# Reading a minibinder's interface with a NifU domain

The starting design is a 91-residue minibinder that lays its second and third helices against the target, a NIF system FeS cluster assembly NifU N-terminal domain-containing protein, or possibly one domain of it.

Target sequence: MNLDDIYREEILEHNQSPRNYGHLEHPTKSAGLLNPTCGDQIKLDLIIKDGRIEEICFSGQGCSISMASASMLTEAVKGKTVDEALSLVSNFKAFLAGGTSDVPLGDLEALHGASQFPSRVKCATLAHNVLEKAIADSTPEQ

Starting binder: SALERAIREKGEALEEAARTFRRFEGMGKIEEKVRKLLRDAFSLYARTLAEPDPRKAAHLVGFLHITLEFLAGAFQDIREEIAREEERAAQ

Folding the sequences together gives this model.
């Protein structure tokens, strides 16, 4: 095991200065999930227009990995199409499973150390599962 | 100080993690990863105690906190494996 995979500066930075933390007043999509093993909770609020994520915020509470992952994910998908965001989620999950990513992951690469511990993988993917849920939800048009 | 309290709390958590590991000694598949993580966490703690610059020491405490979260996750993974093996043995 390589300590450099665990002691990543990006994780500390995203916990100290989380990106896109908060709530949207009038989201077009929202979802949340609880990790019942540790009690971590992540919620995403999105504004999707013409198949593009124009705004995204996350909120909730969790371990350093869950919170950093949510911060990193929202930063990576803001301004992207829904298809690009889902592709990024799929590639990140493959990356944690020992594969490679066909797309740039940005700061999410710093979470590679979580792949060594199944419970930490759950933390690292929680926000990603919330994003998939929010996009799949048939929210009434406003 | 808040930093001195944080360092002391992490040291206590690390000692508790070491005691927990001894209860799981012999649980093969993840044991070596946990032993290495514990050894590295104690080394990081020693570096923190020896750091004269409080800003650098606070930064090292942040890494120690993350390490302790990984250790907690590893113990949870061990507990879940034990539970699965006990469930299989009861069939």

Binder helix 2 lies mainly along the target's N-terminal residues. Helix 3 runs from target Glu9 and Leu12, past Ser64, to the segment from Gly113 to Arg120. Every structure and binding outcome here is computed, and none is measured. Each round mutates the incumbent, the best design so far, and is compared with it.

## The hydrophobic pocket and its polar rim

Round 1 makes D40I, H59Y and D77I. Binder Asp40 rests on target Leu3, while His59 and Asp77 hydrogen-bond to target Glu9 and Ser119, respectively. With these mutations, the binder is expected to bind far less tightly. No reliable pose emerges. Isoleucine cannot reproduce Asp77's hydrogen bonds, which may account for part of the loss.

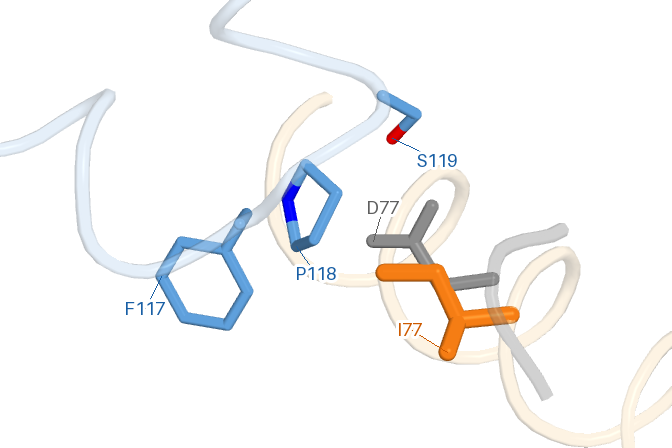
D77I near target Phe117, Pro118 and Ser119, with the old side chain gray, the new one orange and target residues blue. Here and below, any dashes link polar atoms that lie close in one sampled model; a bond that most other predictions lack is treated as absent in the text.

Round 2 pairs K36R with F70I. Binder Lys36 bonds to the backbone of target Met1, and Phe70 fills a pocket formed by target Ile6, Ile65, Gly113, Ala114, Phe117 and Arg120. The variant is predicted to bind about as well, and the incumbent stays. Arg36 only grazes Met1, while Ile70 retains Ile65, Phe117 and Arg120, apparently enough hydrophobic contact here.

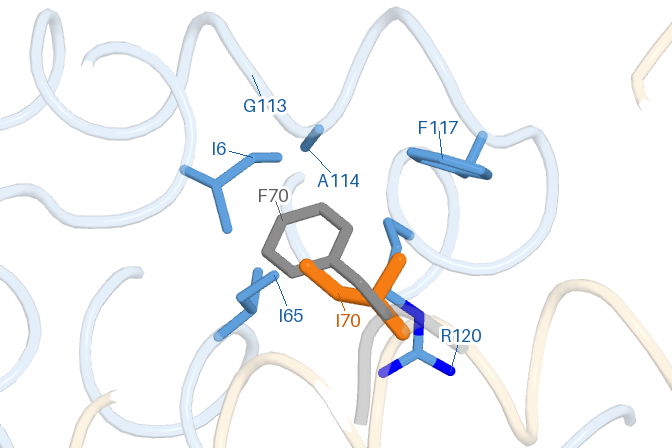
F70I among target Ile6, Ile65, Gly113, Ala114, Phe117 and Arg120.

Round 3 combines K33A, D40N and F70S. Binder Lys33 bonds to the backbone of target Gln116, Asp40 touches target Leu3, and Phe70 occupies the pocket. The computed binding call is a large loss. The binder cannot be placed with confidence, and a plausible contributor is that serine is too small and polar for the pocket.

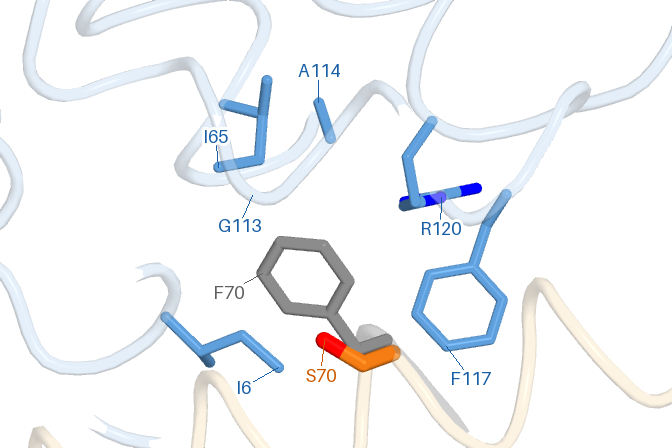
F70S laid onto the earlier design's pose, with target Ile6, Ile65, Phe117 and Arg120.

Round 4 makes L44A, E69A and F70I. Besides the pocket residue, it alters binder Leu44, which lies against target Tyr7, and Glu69, which bonds to the backbone and side chain of target Ser64. With this set, binding is expected to be far weaker, and the pose is uncertain. Since round 2 tolerates F70I, suspicion falls on the alanines, alone or in combination with it.

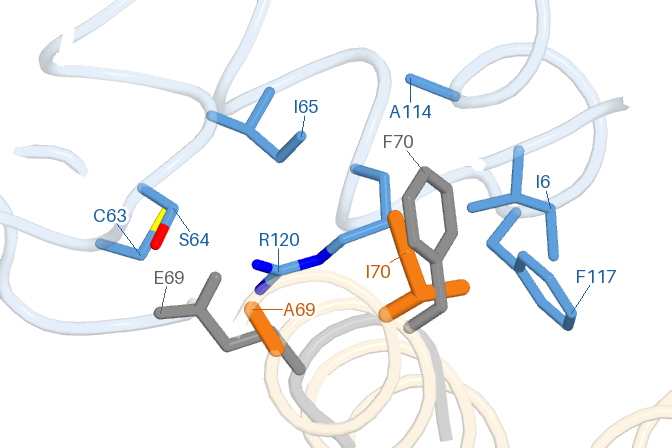
F70I and E69A near target Cys63, Ser64, Ile65 and Phe117.

Round 5 tests K36E and D77L. Binder Lys36 holds target Met1, while Asp77 touches target Pro118 and bonds to the backbone and hydroxyl of Ser119. The variant is predicted to bind much worse. Glu36 skims target Met1 and Leu3, and Leu77 keeps only Pro118. A carboxylate suits the backbone amide and hydroxyl of a serine, so removing Asp77 probably contributes, though the charge reversal may too.

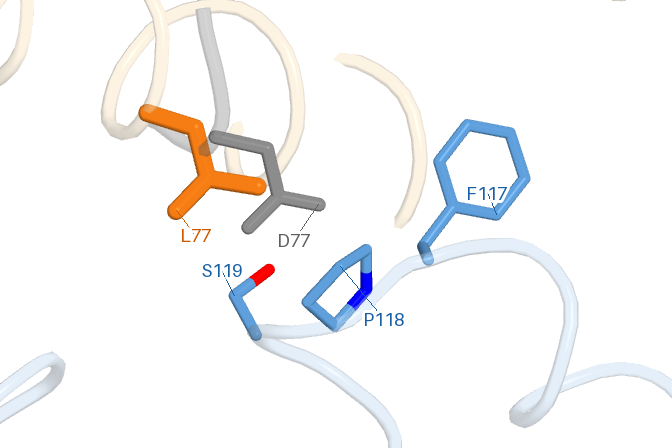
D77L beside target Phe117, Pro118 and Ser119.

Round 6 introduces T67V and D77K, at binder residues that hydrogen-bond to target Tyr7 and Ser119, respectively. The predicted binding call is a loss. Val67 still touches Tyr7 but lacks a hydroxyl to bond with, and Lys77 hardly reaches target Pro118. A new bond from binder Asp40 to Tyr7 seems insufficient compensation.

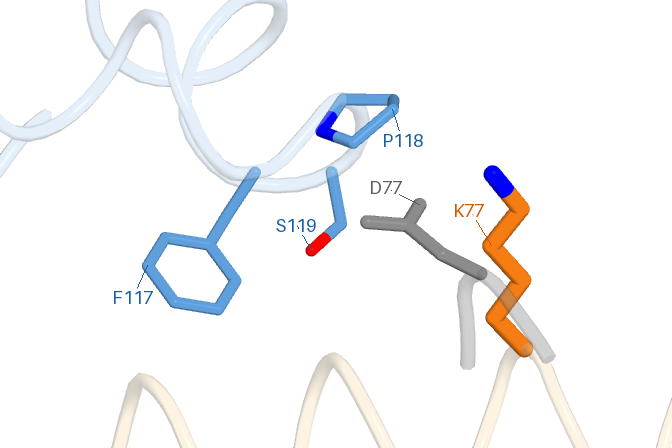
D77K beside target Phe117, Pro118 and Ser119.

Round 7 makes L37A and F70L, where binder Leu37 leans on target Met1 and Phe70 sits in the pocket. With both, the binder is expected to bind far less tightly. Ala37 just brushes target Tyr7, and Leu70 retains only target Phe117 and Arg120. Unlike isoleucine, leucine misses target Ile65, and binder Lys36 also releases Met1, so thinner packing on both helices is a likely cause.

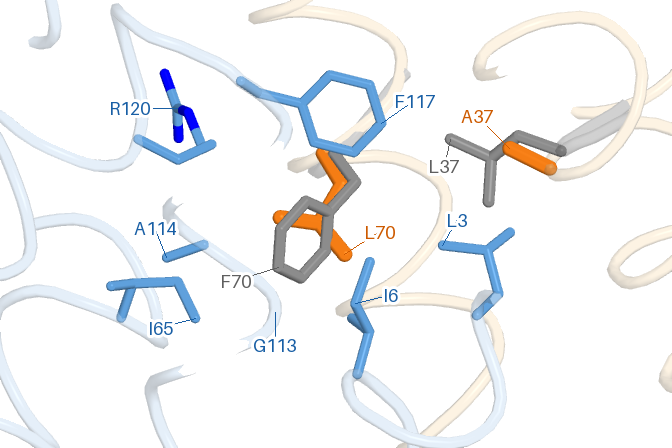
F70L and L37A with target Leu3, Ile6, Ile65, Phe117 and Arg120.

## Around target Tyr7 and Ser119

Round 8 applies D40S, H59R and F63L, still to the starting design. Binder Asp40 touches target Leu3, His59 bonds to target Glu9, and Phe63 covers target Tyr7, Arg8, Glu9 and Leu12. The variant is predicted to bind about as well and is not kept. Ser40 bonds to Tyr7 and Arg59 forms a salt bridge with Glu9, perhaps offsetting the faint contact made by Leu63.

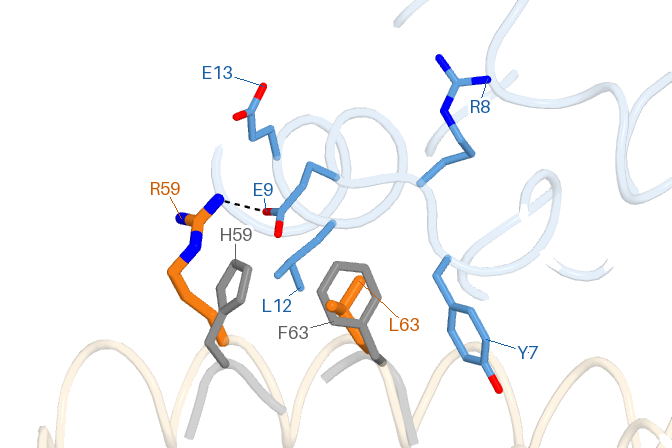
F63L and H59R along target Tyr7, Arg8, Glu9, Leu12 and Glu13.

Round 9 makes K33P, L44Y and Q76I. Binder Lys33 bonds to target Gln116, Leu44 touches target Tyr7, and Gln76 touches target Thr37. The computed binding call is a gain, and all three mutations enter the incumbent. Tyr44 and Ile76 keep the same partners, while Pro33 grazes target Leu3. Nearby, binder Leu37 reaches target Phe117 and Asp40 bonds to Tyr7. Helix 2 may be better seated, but no single mutation can be credited.

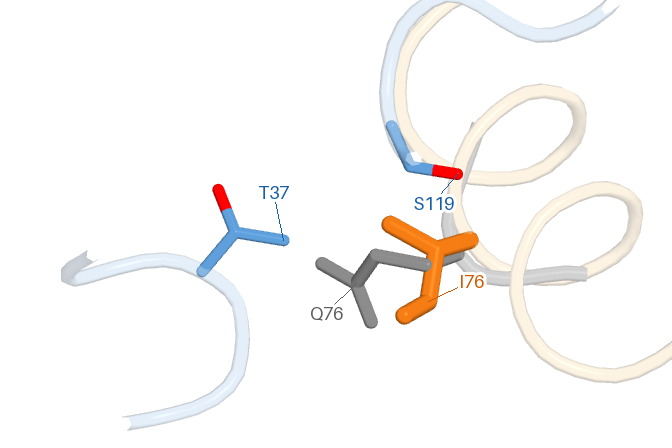
Q76I near target Thr37 and Ser119.

Round 10 combines F70M, G73L and D77V. Binder Phe70 fills the pocket, and both Asp77 and the Gly73 backbone bond to target Ser119. With these changes, binding is expected to be far weaker. There is no dependable pose to inspect. Valine cannot make aspartate's hydrogen bonds, and leucine may crowd the close approach that glycine allows.

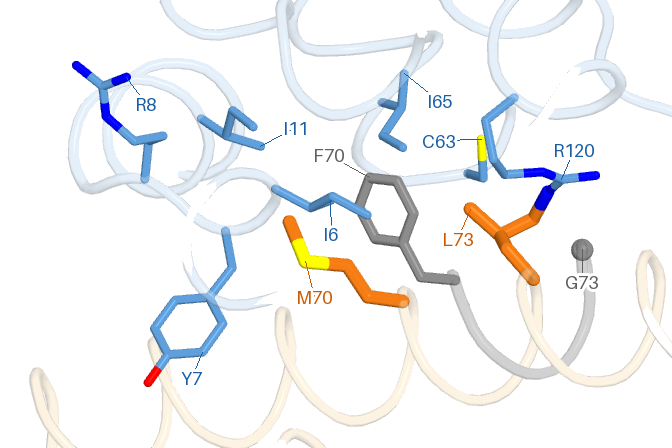
F70M and G73L with target Ile6, Ile11, Cys63, Ile65 and Arg120.

Round 11 pairs L37V with G73S. Binder Leu37 now rests on target Phe117, and Gly73 bonds to target Ser119. The variant is predicted to bind much worse. Val37 turns to target Asn2, Leu3 and Ile6, while Ser73 keeps the backbone bond and adds a bond to target Arg120. However, binder Asp40 and Tyr44 both lose target Tyr7, which may outweigh the new contacts.

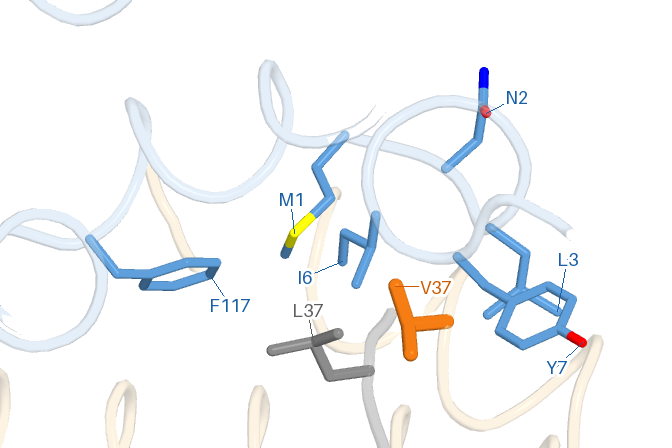
L37V among target Met1, Asn2, Leu3, Ile6, Tyr7 and Phe117.

Round 12 makes D40Y and Y44I. Binder Asp40 and Tyr44 both lie against target Tyr7, and Asp40 hydrogen-bonds to it. The predicted binding call is a loss. Tyr40 touches target Leu3 and Tyr7, and Ile44 stays on Tyr7. Packing persists, so the missing hydrogen bond or the smaller side chain at position 44 may be responsible.

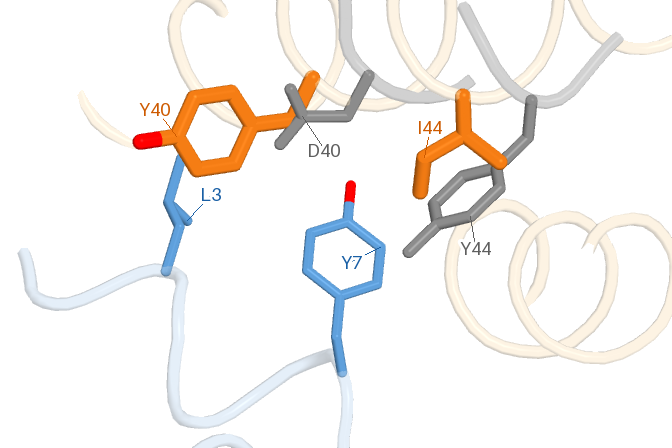
D40Y and Y44I against target Leu3 and Tyr7.

## The target's N-terminal helix and the surface around Phe117

Round 13 introduces L37R, D40R and A74G. Binder Leu37 and Ala74 touch target Phe117, and Asp40 bonds to target Tyr7. With this trio, the binder is expected to bind more tightly, and it becomes the incumbent. Arg37 keeps Phe117 and bonds to target Gln116, Arg40 forms a salt bridge with target Asp4, and Gly74 makes little contact. Binder Tyr44 trades Tyr7 for a bond to target Asp5, and Pro33 settles on Gln116 and Phe117. This network plausibly outweighs having both arginines near the positive charge of target Arg8.

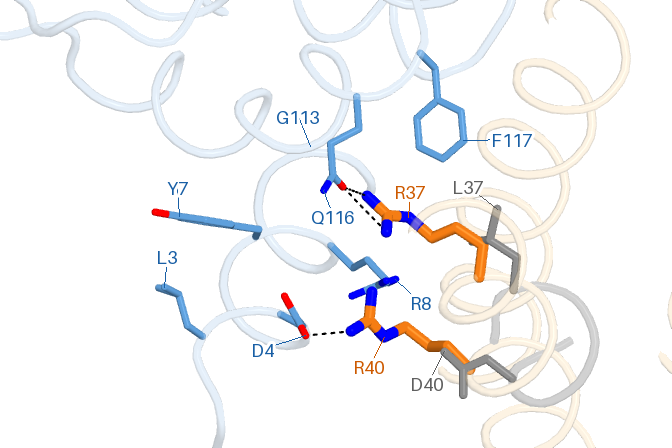
L37R and D40R with target Asp4, Tyr7, Arg8, Gln116 and Phe117.

Round 14 tests F63K and F70R. Binder Phe63 covers target Asp5, Arg8, Glu9 and Leu12, and Phe70 remains in the pocket. The variant is predicted to bind far worse, with no trustworthy pose. Burying a charge in a hydrophobic pocket is probably costly, especially beside target Arg120, and Lys63 may be repelled by Arg8.

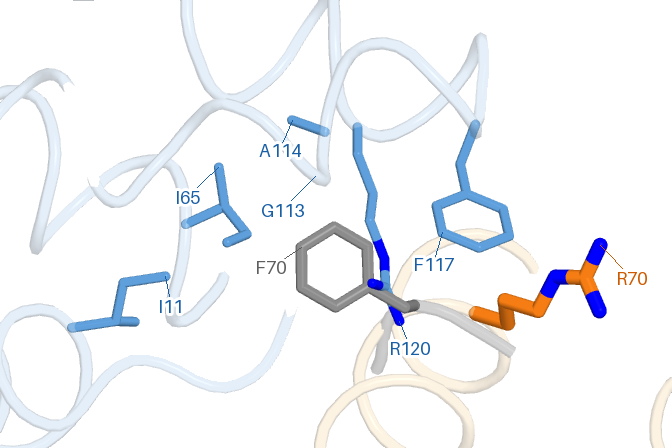
F70R among target Ile11, Ile65, Gly113, Ala114, Phe117 and Arg120.

Round 15 makes R47F and I76N. In the incumbent, binder Arg47 forms a salt bridge with target Asp5, and Ile76 rests on target Ser119. The computed binding call is a large loss. Phe47 finds no stable partner, while Asn76 hydrogen-bonds to Ser119. Either the lost charge pair or the exchange of nonpolar packing for a polar contact could be the cause.

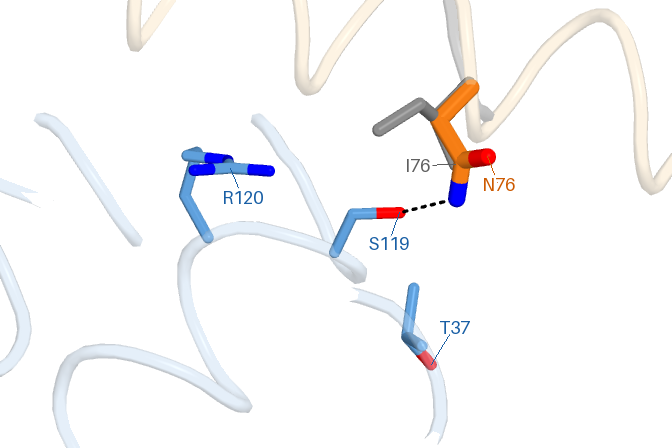
I76N near target Thr37, Ser119 and Arg120.

Round 16 combines F63W, F70Y and G73W. Binder Phe63 lies on the target's N-terminal helix, Phe70 in the pocket, and Gly73 against target Ser119. With these aromatics, the binder is expected to bind less tightly. Trp63 bonds to target Glu9, Tyr70 bonds to the backbone of target Ile6, and Trp73 meets target Cys63, Ile65, Phe117 and Arg120. The pose shifts, probably to accommodate the bulk, and binder Pro33 and Arg37 lose their hold on target Gln116.

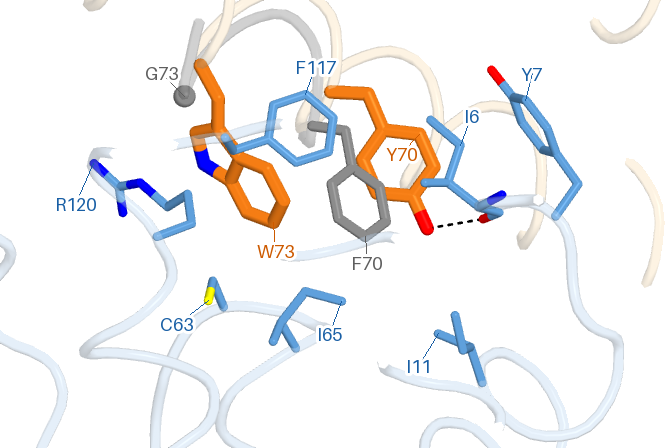
F70Y and G73W with target Ile6, Tyr7, Cys63, Ile65, Phe117 and Arg120.

Round 17 makes R40D and F63L. Binder Arg40 pairs with target Asp4 but sits close to target Arg8, and Phe63 spans target Asp5, Arg8, Glu9 and Leu12. The variant is predicted to bind better and becomes the incumbent. Asp40, though near Asp4, now forms a salt bridge with Arg8, while binder Arg37 takes over the pairing with Asp4. Leu63 keeps Arg8, Glu9 and Leu12. Better charge matching is a likely reason, even as binder Arg47 loses its bridge to Asp5, but the leucine may also contribute.

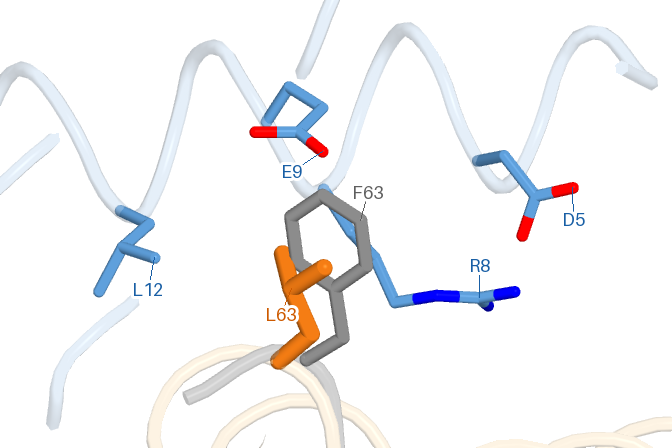
F63L along target Asp5, Arg8, Glu9 and Leu12.

Round 18 tests R37Y, D40Y and G73A. Binder Arg37 and Asp40 pair with target Asp4 and Arg8, respectively, and Gly73 bonds to target Ser119. The predicted binding call is a large loss. Tyr37 retains only target Phe117, Tyr40 bonds to Asp4 and touches Arg8, and Ala73 keeps the backbone bond while meeting Phe117 and target Arg120. Losing the salt bridges probably matters, and the added methyl may too, since binder Ile76 leaves Ser119.

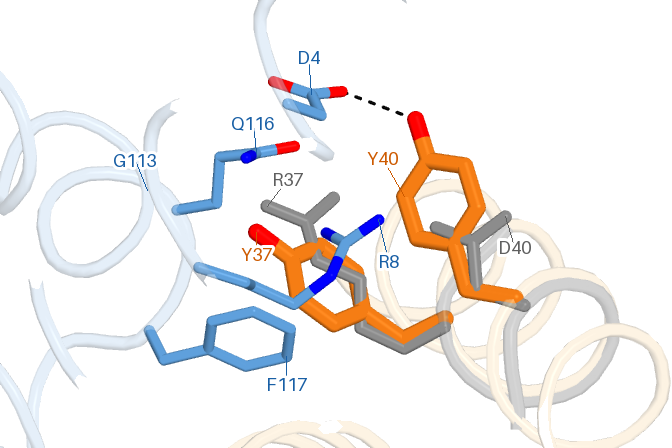
R37Y and D40Y with target Asp4, Arg8, Gly113, Gln116 and Phe117.

## The interface as a whole

The best design is the round 17 variant, predicted to bind far better than the start. It carries K33P, L37R, L44Y, F63L, A74G and Q76I, with aspartate restored at position 40.

Final binder: SALERAIREKGEALEEAARTFRRFEGMGKIEEPVRKRLRDAFSYYARTLAEPDPRKAAHLVGLLHITLEFLAGGFIDIREEIAREEERAAQ

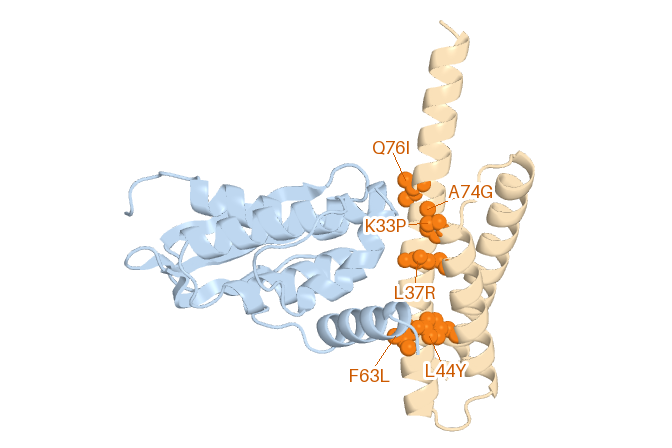
The final complex, with the target pale blue, the binder pale orange and side chains that differ from the start as orange spheres.

On binder helix 3, the predictions favor a hydrophobic residue at position 70, facing target Ile65 and Phe117. Phenylalanine serves well, and isoleucine is tolerated in one setting. Around it they favor Glu69 bonding to target Ser64, with Gly73, a nonpolar Ile76 and Asp77 gathered at target Ser119. Position 63 accepts leucine or phenylalanine against the target's N-terminal helix.

On binder helix 2, they favor complementary charges, with Arg37 facing target Asp4 and Asp40 facing target Arg8. In the best design, Tyr44 adds hydrogen bonds to target Asp5 and Arg8, and Pro33 rests against target Gln116 and Phe117.

The predictions argue against polar or charged residues at binder position 70, any side chain at 73, replacing Asp77, shortening residue 37, and tyrosine at 40. Each of these appears only alongside other mutations, so they are recurring warning signs whose individual costs remain uncertain.